# Nanobody substitutions against a transglycosylase SLT domain

The target is a transglycosylase SLT domain-containing protein from Aeromicrobium terrae.

Target sequence: MVGSQADAGQASQAAPVDDSALGVAADRVSRSTLRPAIAELQKEQKERAAALKDPRTAARQLLAERGWAGEFSCLDALWSGESGWDPRATNQSSGAYGIPQSLPATKMATAGKDWRTNPITQIRWGLGYIEASYGSPCAAQAFKQGHGWY

Starting nanobody, numbered sequentially along the chain: QVQLQESGGGLVQAGSSLRLACAATGSTGRIFEAGWYRQAPGKQRGMVAIIYGRGYTYYADSVKGRFTISRDNAKNTVYLQMNSLKPEDTATYYCHASVPGRGGSFGSKEDYWGQGTQVTVSS

Modelled complex:
């Protein structure tokens, strides 16, 4: 599946494009609005591709944005055990899905419509879940060590 | 075995309020996380509201500001207060909850779904 559902997380619009050969006509205002939106979509696709190859580095960046730079080793232990950092990992018994093993899987839609395939969306959701349920990745890892689930 | 029973649905006019309740019975543990999901005919089941283990709540954009999820741990019950109801809110509402696993088994959450309660909002 090509995961280019790059409208996610945007209060965005659909509008004409920058190349006159594309057949999508726009006035000057629409064209100047479209160029930043296209560049943002291309950036998001590049970030998704990088995260597919190296989800741990994407997670380090997202941890730092939350003030959790020191929490990576706990998160790594946690999600290595849950999914092996595979964004398509599926527990066949329960239906838990993705890098954070969301149950139900559809909770991840709160972080973006591309949640089934985009590891960045899954990691963002998972860090929010960890904050909302445990407070921090190290608290979540400790909880899992004591309970066998998180 | 844990069972979740929803109640509080019905037929109401737009602008009205309803309060849904989801009671867990047969449980040996308290609810860790709970949520309300809804499904209109021909649509997939979608999230409405979630309450997480630390009490944080999340809402779908379409209900934010109108619906409130809460829980009463002593009664093992989760509520959805639905205000300013719109015809678009018409759906079957399902409760979902995860309950801590029992002794002896590791590696998976136990989660449960209710049977659903119908909410119909007429214009």
């Amino acid at each position: 599946m090509v995961g280019s559902q790059a409208d996610a997380g945007q209060a965005s619009q659909a509008a004409p494009v920058d190349d006159s050969a594309l057949g999508v006509a726009a006035d000057r205002v629409s064209r100047s609005t479209l160029r930043p939106a296209i560049a943002e979509l291309q950036k998001e696709q590049k970030e998704r591709a990088a995260a597919l190859k190296d989800p741990r580095t994407a997670a380090r960046q997202l941890l730092a944005e939350r003030g959790w730079a020191g929490e990576f080793s706990c998160l790594d232990a946690l999600w290595s055990g849950e999914s092996g950092w595979d964004p398509r990992a599926t527990n066949q018994s329960s239906g838990a899905y993705g890098i954070p093993q969301s149950l139900p899987a559809t909770k991840m839609a709160t972080a973006g419509k591309d949640w089934r395939t985009n590891p960045i969306t899954q990691i963002r959701w998972g860090l929010g879940y960890i904050e909302a349920s445990y407070g921090s990745p190290c608290a979540a890892q400790a909880f899992k060590q004591g309970h066998g689930w998180y | 075995q844990v069972q979740l029973q929803e109640s509080g649905g019905g037929l109401v006019q737009a602008g009205s309020s309803l309060r849904l309740a989801c009671a867990a019975t047969g449980s040996t543990g308290r609810i860790f996380e709970a949520g309300w999901y809804r499904q209109a005919p021909g649509k997939q089941r979608g999230m409405v509201a979630i309450i997480y283990g630390r009490g944080y709540t999340y809402y779908a954009d379409s209900v934010k500001g109108r619906f409130t999820i809460s829980r009463d741990n002593a009664k093992n019950t989760v509520y959805l207060q639905m205000n300013s109801l719109k015809p678009e809110d018409t759906a079957t509402y399902y409760c979902h909850a995860s309950v801590p696993g029992r002794g002896g088994s590791f590696g998976s959450k136990e989660d449960y779904w209710g049977q659903g309660t119908q909410v119909t909002v007429s214009s």

All structures and outcomes here come from computation, not experiment.

## Around target Lys107 and Ser133

Round 1. Binder Glu33 (CDR1) forms a salt bridge with target Lys107, and Gly53 (CDR2) grazes target Ala132 and Ser133. Is binding preserved with E33D+G53P?

Result: Preserved and improved, in the prediction, so this becomes the template. The binder repositions, Asp33 keeps the bridge, and Pro53 rests against Ser133. Proline may also stiffen CDR2, but either substitution could be responsible.

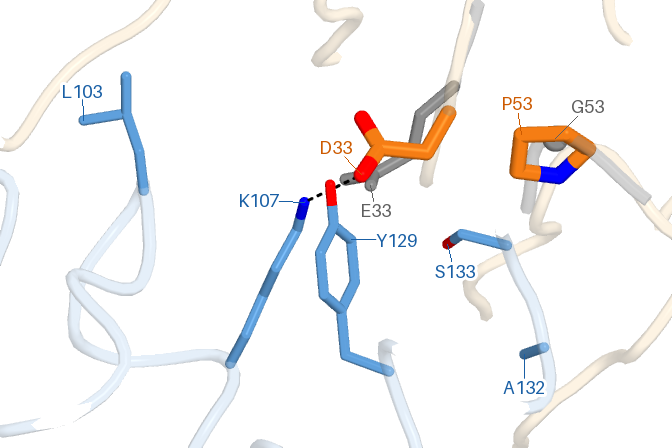
E33D+G53P near target Lys107, Ala132 and Ser133, with old side chains gray, new ones orange and target residues blue. Only one of the repeated predictions is pictured each time, with dashes for its possible hydrogen bonds; the discussion ignores those that don't recur across predictions.

Round 2. Binder Phe32 (CDR1) contacts target Tyr129, Ser133, Tyr134 and Trp149. Arg54 (CDR2) lies along target residues 132–135 and hydrogen-bonds to the Glu131 and Ala132 backbone. What does F32Y+R54D do to the interaction?

Result: It loosens the modelled interaction greatly, and the template stays. No reliable placement emerges. Aspartate may be repelled by Glu131, or the added hydroxyl may not fit.

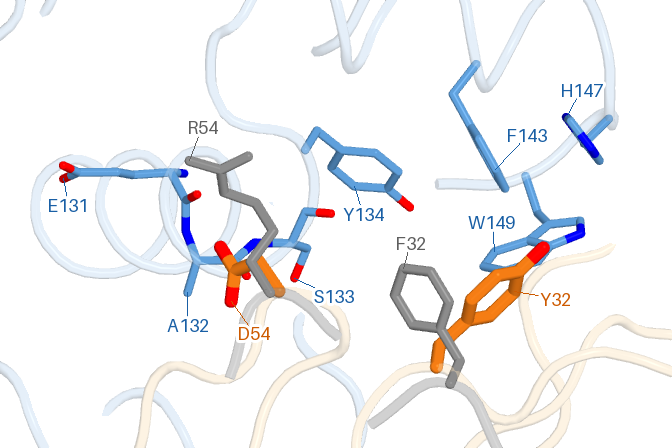
F32Y+R54D overlaid on the template's pose, near target Glu131, Tyr134 and Trp149.

Round 3. Binder Asp33 pairs with target Lys107, while Gly107 (CDR3) has no lasting contact. What would you expect from D33L+G107K?

Result: Much weaker predicted binding. Leu33 only brushes target Lys107 and Tyr129, and the new lysine skims target His147 and Trp149. The binder moves, and its Phe32 leaves target Ser133. Losing the salt bridge or the flexible glycine could explain this.

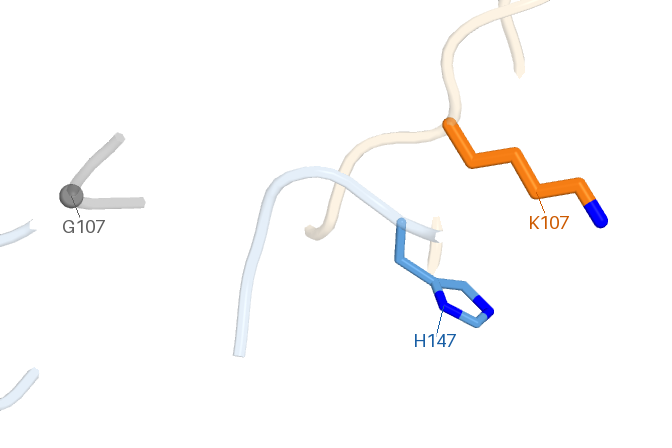
G107K near target His147, with the old binder overlaid on the new pose.

## CDR3 and the target's aromatic patch

Round 4. Binder Ser105 (CDR3) lightly touches target Gly148. How should S105A compare with the template?

Result: Binding is likely comparable, and the template is kept. Despite some repositioning, alanine makes the same faint contact, so the hydroxyl seems dispensable.

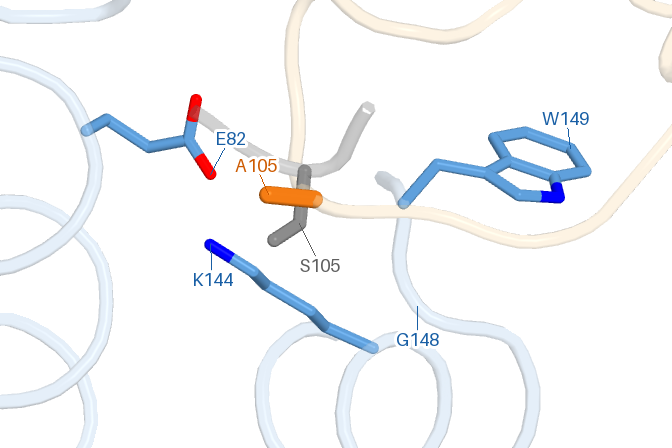
S105A near target Gly148 and Trp149.

Round 5. Binder Pro53 rests on target Ser133, and Arg54 grips target residues 131–135. Would P53G+R54N compromise the hold?

Result: Yes, severely, in the prediction. The complex cannot be modelled with confidence. A more flexible loop and a shorter side chain may both undermine CDR2.

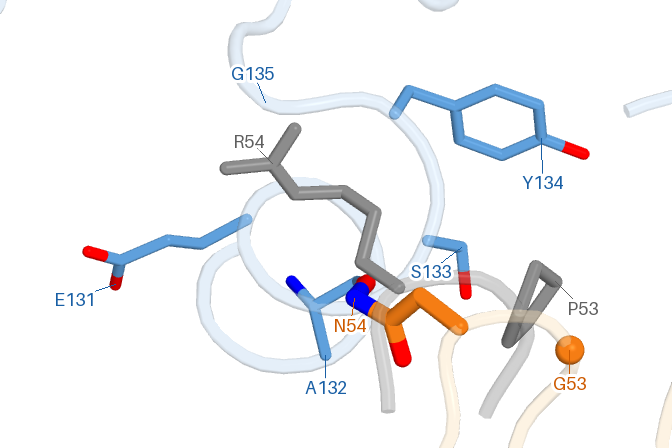
P53G+R54N beside target residues Glu131 to Gly135.

Round 6. In CDR3, binder Pro100 leans on target Trp149, and Arg102 makes no stable contact. Is binding preserved with P100V+R102Y?

Result: No, predicted binding is reduced. Val100 still meets Trp149, Tyr102 finds no partner, and a rearrangement brings framework Met47 onto target Thr110. These contacts do not explain the decline.

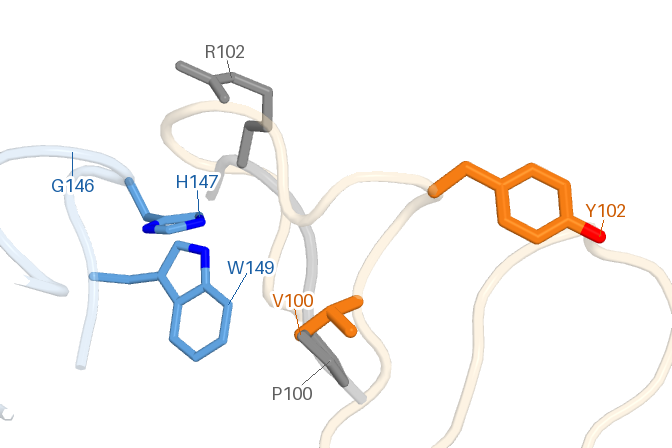
P100V+R102Y near target Gly146, His147 and Trp149.

Round 7. Binder Phe32 sits among target Tyr129, Ser133, Tyr134 and Trp149, and Tyr56 (CDR2) covers target Ala132. What does F32Y+Y56W do?

Result: It sharply loosens the computed interaction. Tyr32 hydrogen-bonds to Tyr134 and keeps Trp149 but loses Tyr129 and Ser133, while Trp56 spans target Glu131 and Ala132. The larger side chains may force the accompanying change in pose. Both F32Y variants fare badly, though neither isolates it.

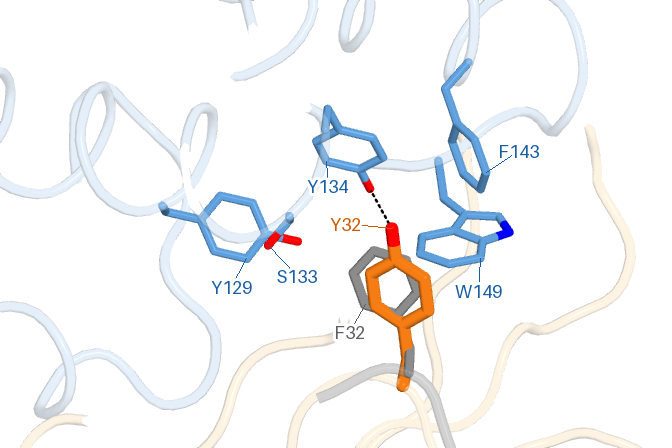
F32Y near target Tyr129, Ser133, Tyr134 and Trp149.

Round 8. In CDR3, binder Gly101 has no regular partner, and Ser105 grazes target Gly148. What effect, if any, would you expect from G101R+S105T?

Result: Probably none on predicted binding, and the template stands. Neither new residue engages the target, which may explain the tolerance. The binder moves, and framework Trp113 leaves target Pro104 at no evident cost.

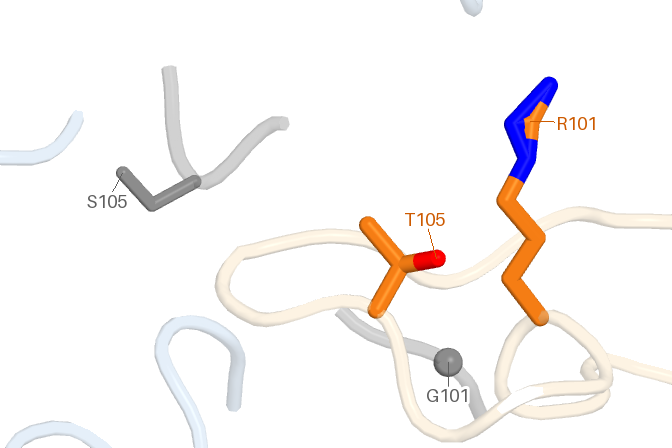
G101R+S105T, with the old binder overlaid on the new pose and no target residue close enough to draw.

## CDR2 and its neighbours

Round 9. Binder Arg54 spans target residues 131–135, and Tyr56 contacts target Ala132. How should R54N+Y56L compare with the template?

Result: Binding is likely to be heavily impaired. In an altered pose, both new residues reach only Ala132, although the backbone hydrogen bond from position 54 survives. Every variant lacking Arg54 fares far worse, suggesting that its reach matters, but each carries a second substitution.

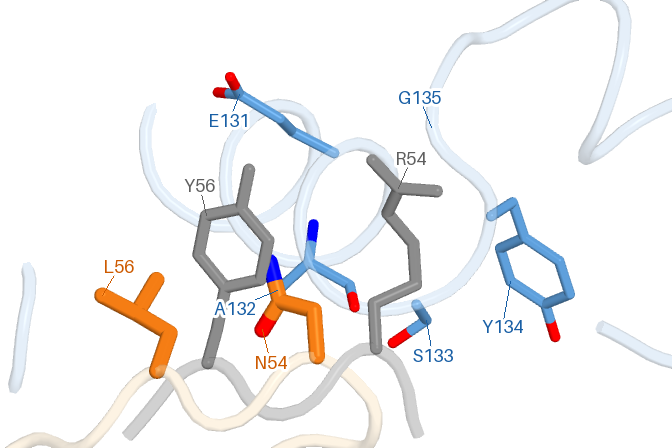
R54N+Y56L beside target Glu131, Ala132 and Ser133.

Round 10. Binder Asp33 and Ile50 (CDR2) both engage target Lys107, through charge and nonpolar contact respectively. Would D33W+I50Q compromise the hold?

Result: Yes, the modelled hold weakens. Trp33 lies against target Pro104, and Gln50 only skims target Lys107 and Thr110. As the binder resettles, its Trp113 leaves Pro104 and its Tyr56 hydrogen-bonds to target Glu131. The missing salt bridge is a plausible cause.

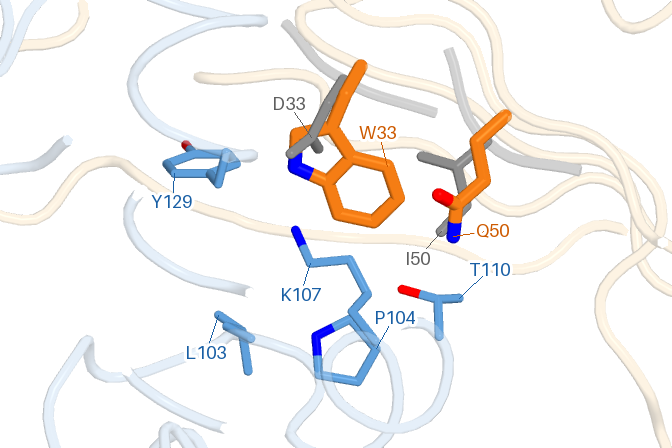
D33W+I50Q near target Pro104, Lys107 and Thr110.

Round 11. Binder Ile50 lies against target Lys107, and Pro100 against target Trp149. Is binding preserved with I50N+P100L?

Result: Preserved and predicted to improve, giving a new template. Asn50 hardly reaches Lys107, but Leu100 contacts both Trp149 and target Phe143. In the adjusted pose, binder Phe32 also meets Phe143, Tyr56 hydrogen-bonds to target Glu131, and binder Lys109 approaches the like-charged Lys107. Leucine may fill the aromatic patch better than proline or valine, though its contribution is not isolated.

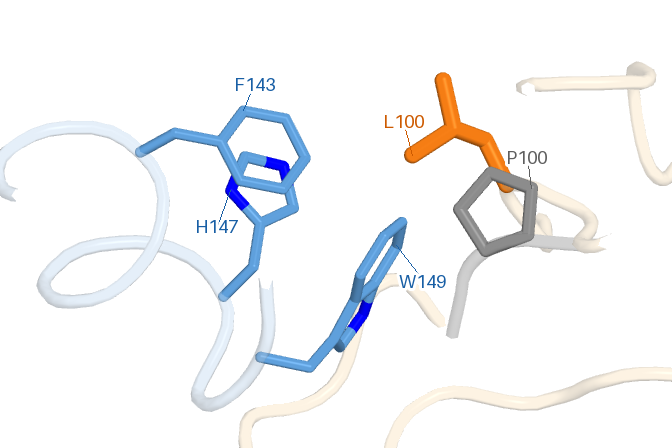
P100L near target Phe143, His147 and Trp149.

## Around target His147 and Trp149

Round 12. In CDR3, binder Phe106 covers target His147 and Gly148. Binder Lys109 contacts target Leu103 and Trp149, hydrogen-bonds to Tyr129 and lies near Lys107. What does F106N+K109V do?

Result: It loosens the predicted interaction drastically, leaving no dependable binding mode. Losing the ring and the lysine's reach probably outweighs any relief of charge repulsion.

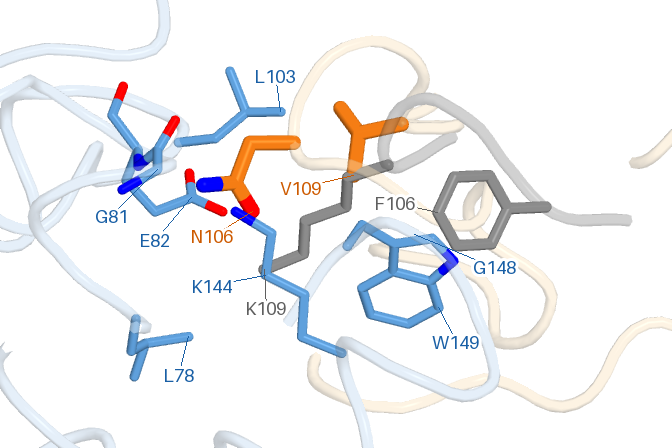
F106N+K109V overlaid on the template's pose, near target Leu103, Gly148 and Trp149.

Round 13. Binder Gly107 now brushes target His147, Gly148 and Trp149. What would you expect from G107L?

Result: Far weaker predicted binding. Leu107 makes no lasting contact, the binder shifts, and its Phe32 loses target Phe143. This single substitution suggests that the loop needs glycine's small size or backbone freedom, consistent with round 3.

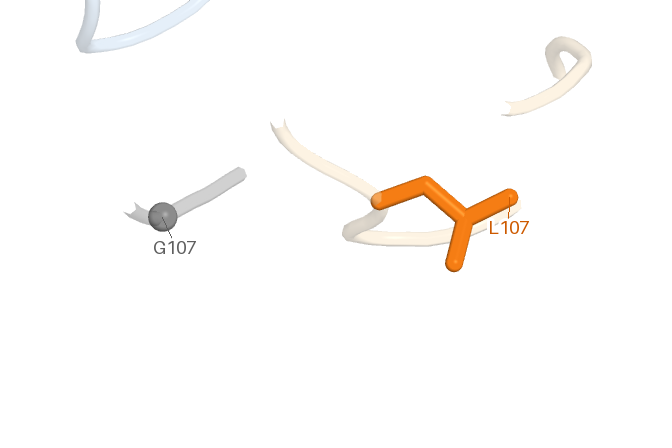
G107L, with the old binder overlaid on the new pose and no target residue close enough to draw.

Round 14. Binder Asp33 bridges to target Lys107, and binder Gly107 borders target residues 147–149. How should D33Y+G107S compare with the template?

Result: Binding is likely to be badly impaired, and the binder cannot be placed reliably. The lost charge pair, the lost glycine or both may be responsible.

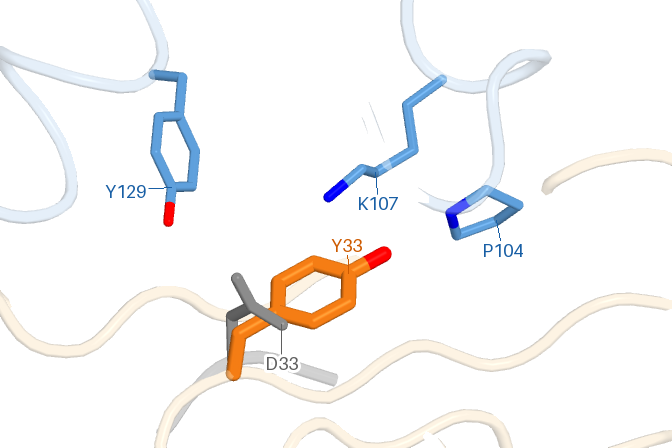
D33Y near target Pro104, Lys107 and Tyr129.

Round 15. Binder Val99 (CDR3) just reaches target Trp149. Would V99I compromise the hold?

Result: Unlikely; the predicted hold stays about the same, and valine is retained. Isoleucine touches Trp149 just as lightly, so the extra carbon apparently adds little.

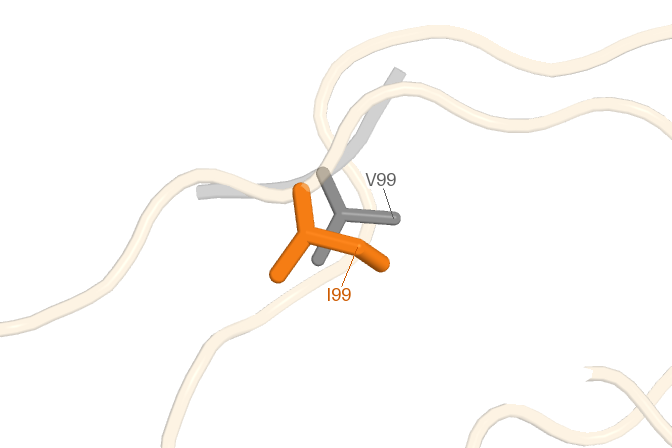
V99I, with no target residue close enough to draw.

Round 16. Binder Pro53 contacts target Ser133, and Asp111 (CDR3) contacts target Leu103. Is binding preserved with P53A+D111S?

Result: No, it is reduced in the model. Both smaller residues make only glancing contacts, a likely reason. Binder Asn50 settles against target Lys107, but Tyr56 loses its hydrogen bond to target Glu131.

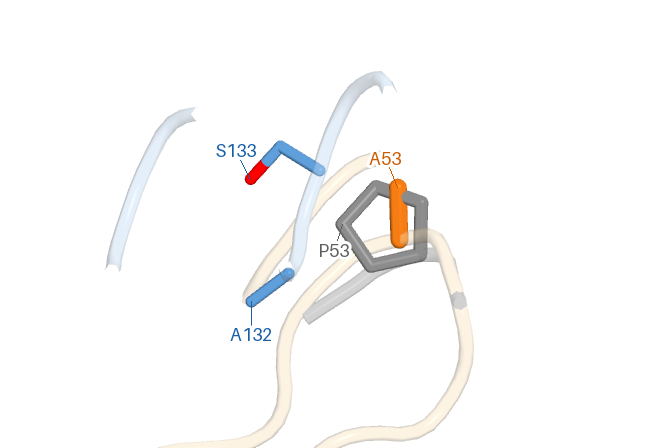
P53A near target Ala132 and Ser133.

Round 17. Binder Ser98 (CDR3) has no persistent contact with the target. What does S98I do to the interaction?

Result: It tightens the predicted interaction and becomes the template. Ile98 rests against target Trp149, and binder Lys109 no longer crowds target Lys107. The gain belongs to this one substitution, probably through nonpolar contact with the indole ring.

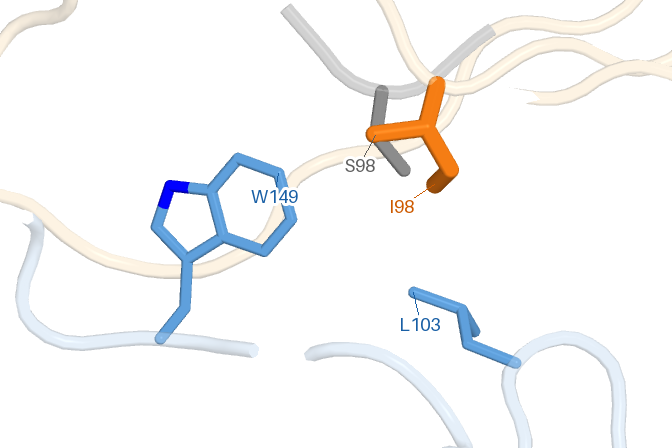
S98I near target Leu103 and Trp149.

Round 18. Binder Ile98 contacts target Trp149, and Phe106 covers target His147 and Gly148. What would you expect from I98S+F106A?

Result: Weaker predicted binding. Ser98 only grazes target Leu103, Ala106 keeps just His147, and binder Lys109 loses Leu103 as the pose changes. Undoing round 17 could account for this, leaving the cost of F106A uncertain.

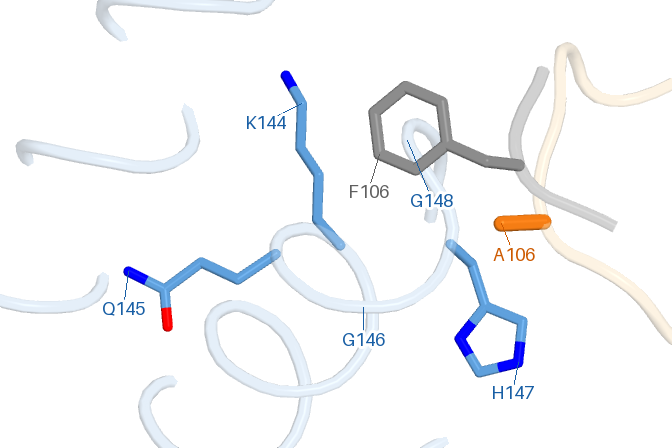
F106A near target His147 and Gly148.

## What this target wants

The best design is the round 17 template, E33D+I50N+G53P+S98I+P100L, with a confidently modelled interface and far better predicted binding than the start.

Final sequence: QVQLQESGGGLVQAGSSLRLACAATGSTGRIFDAGWYRQAPGKQRGMVANIYPRGYTYYADSVKGRFTISRDNAKNTVYLQMNSLKPEDTATYYCHAIVLGRGGSFGSKEDYWGQGTQVTVSS

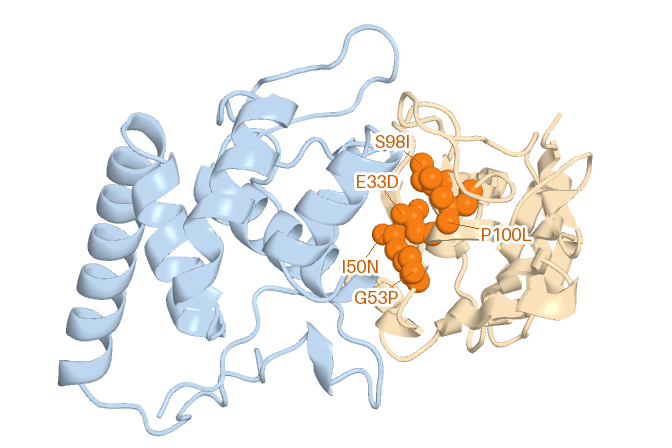
The final complex, with the target pale blue, the binder pale orange and side chains that differ from the start as orange spheres.

The predictions favor nonpolar side chains around target Trp149: binder Phe32, Ile98 and Leu100. Binder Lys109 adds a long chain there, hydrogen-bonding to target Tyr129 and the Tyr150 backbone. Binder Phe106 covers target His147 and Gly148, while Gly107 forms a backbone hydrogen bond with His147.

They also favor a short acid at binder position 33, facing target Lys107, and a stiff Pro53 with a long Arg54 along target residues 131–135, flanked by binder Tyr52 and Tyr56. Binder Asp111 contacts target Leu103, and Tyr37, His96 and Trp113 surround target Pro104, though those three go untested.

The predictions argue against a side chain at binder position 107, uncharged residues at 33, shorter ones at 54 and tyrosine at 32. Positions 99, 101 and 105 tolerate the substitutions tried. Only S98I and G107L shift predicted binding as single substitutions, so the other preferences are less certain.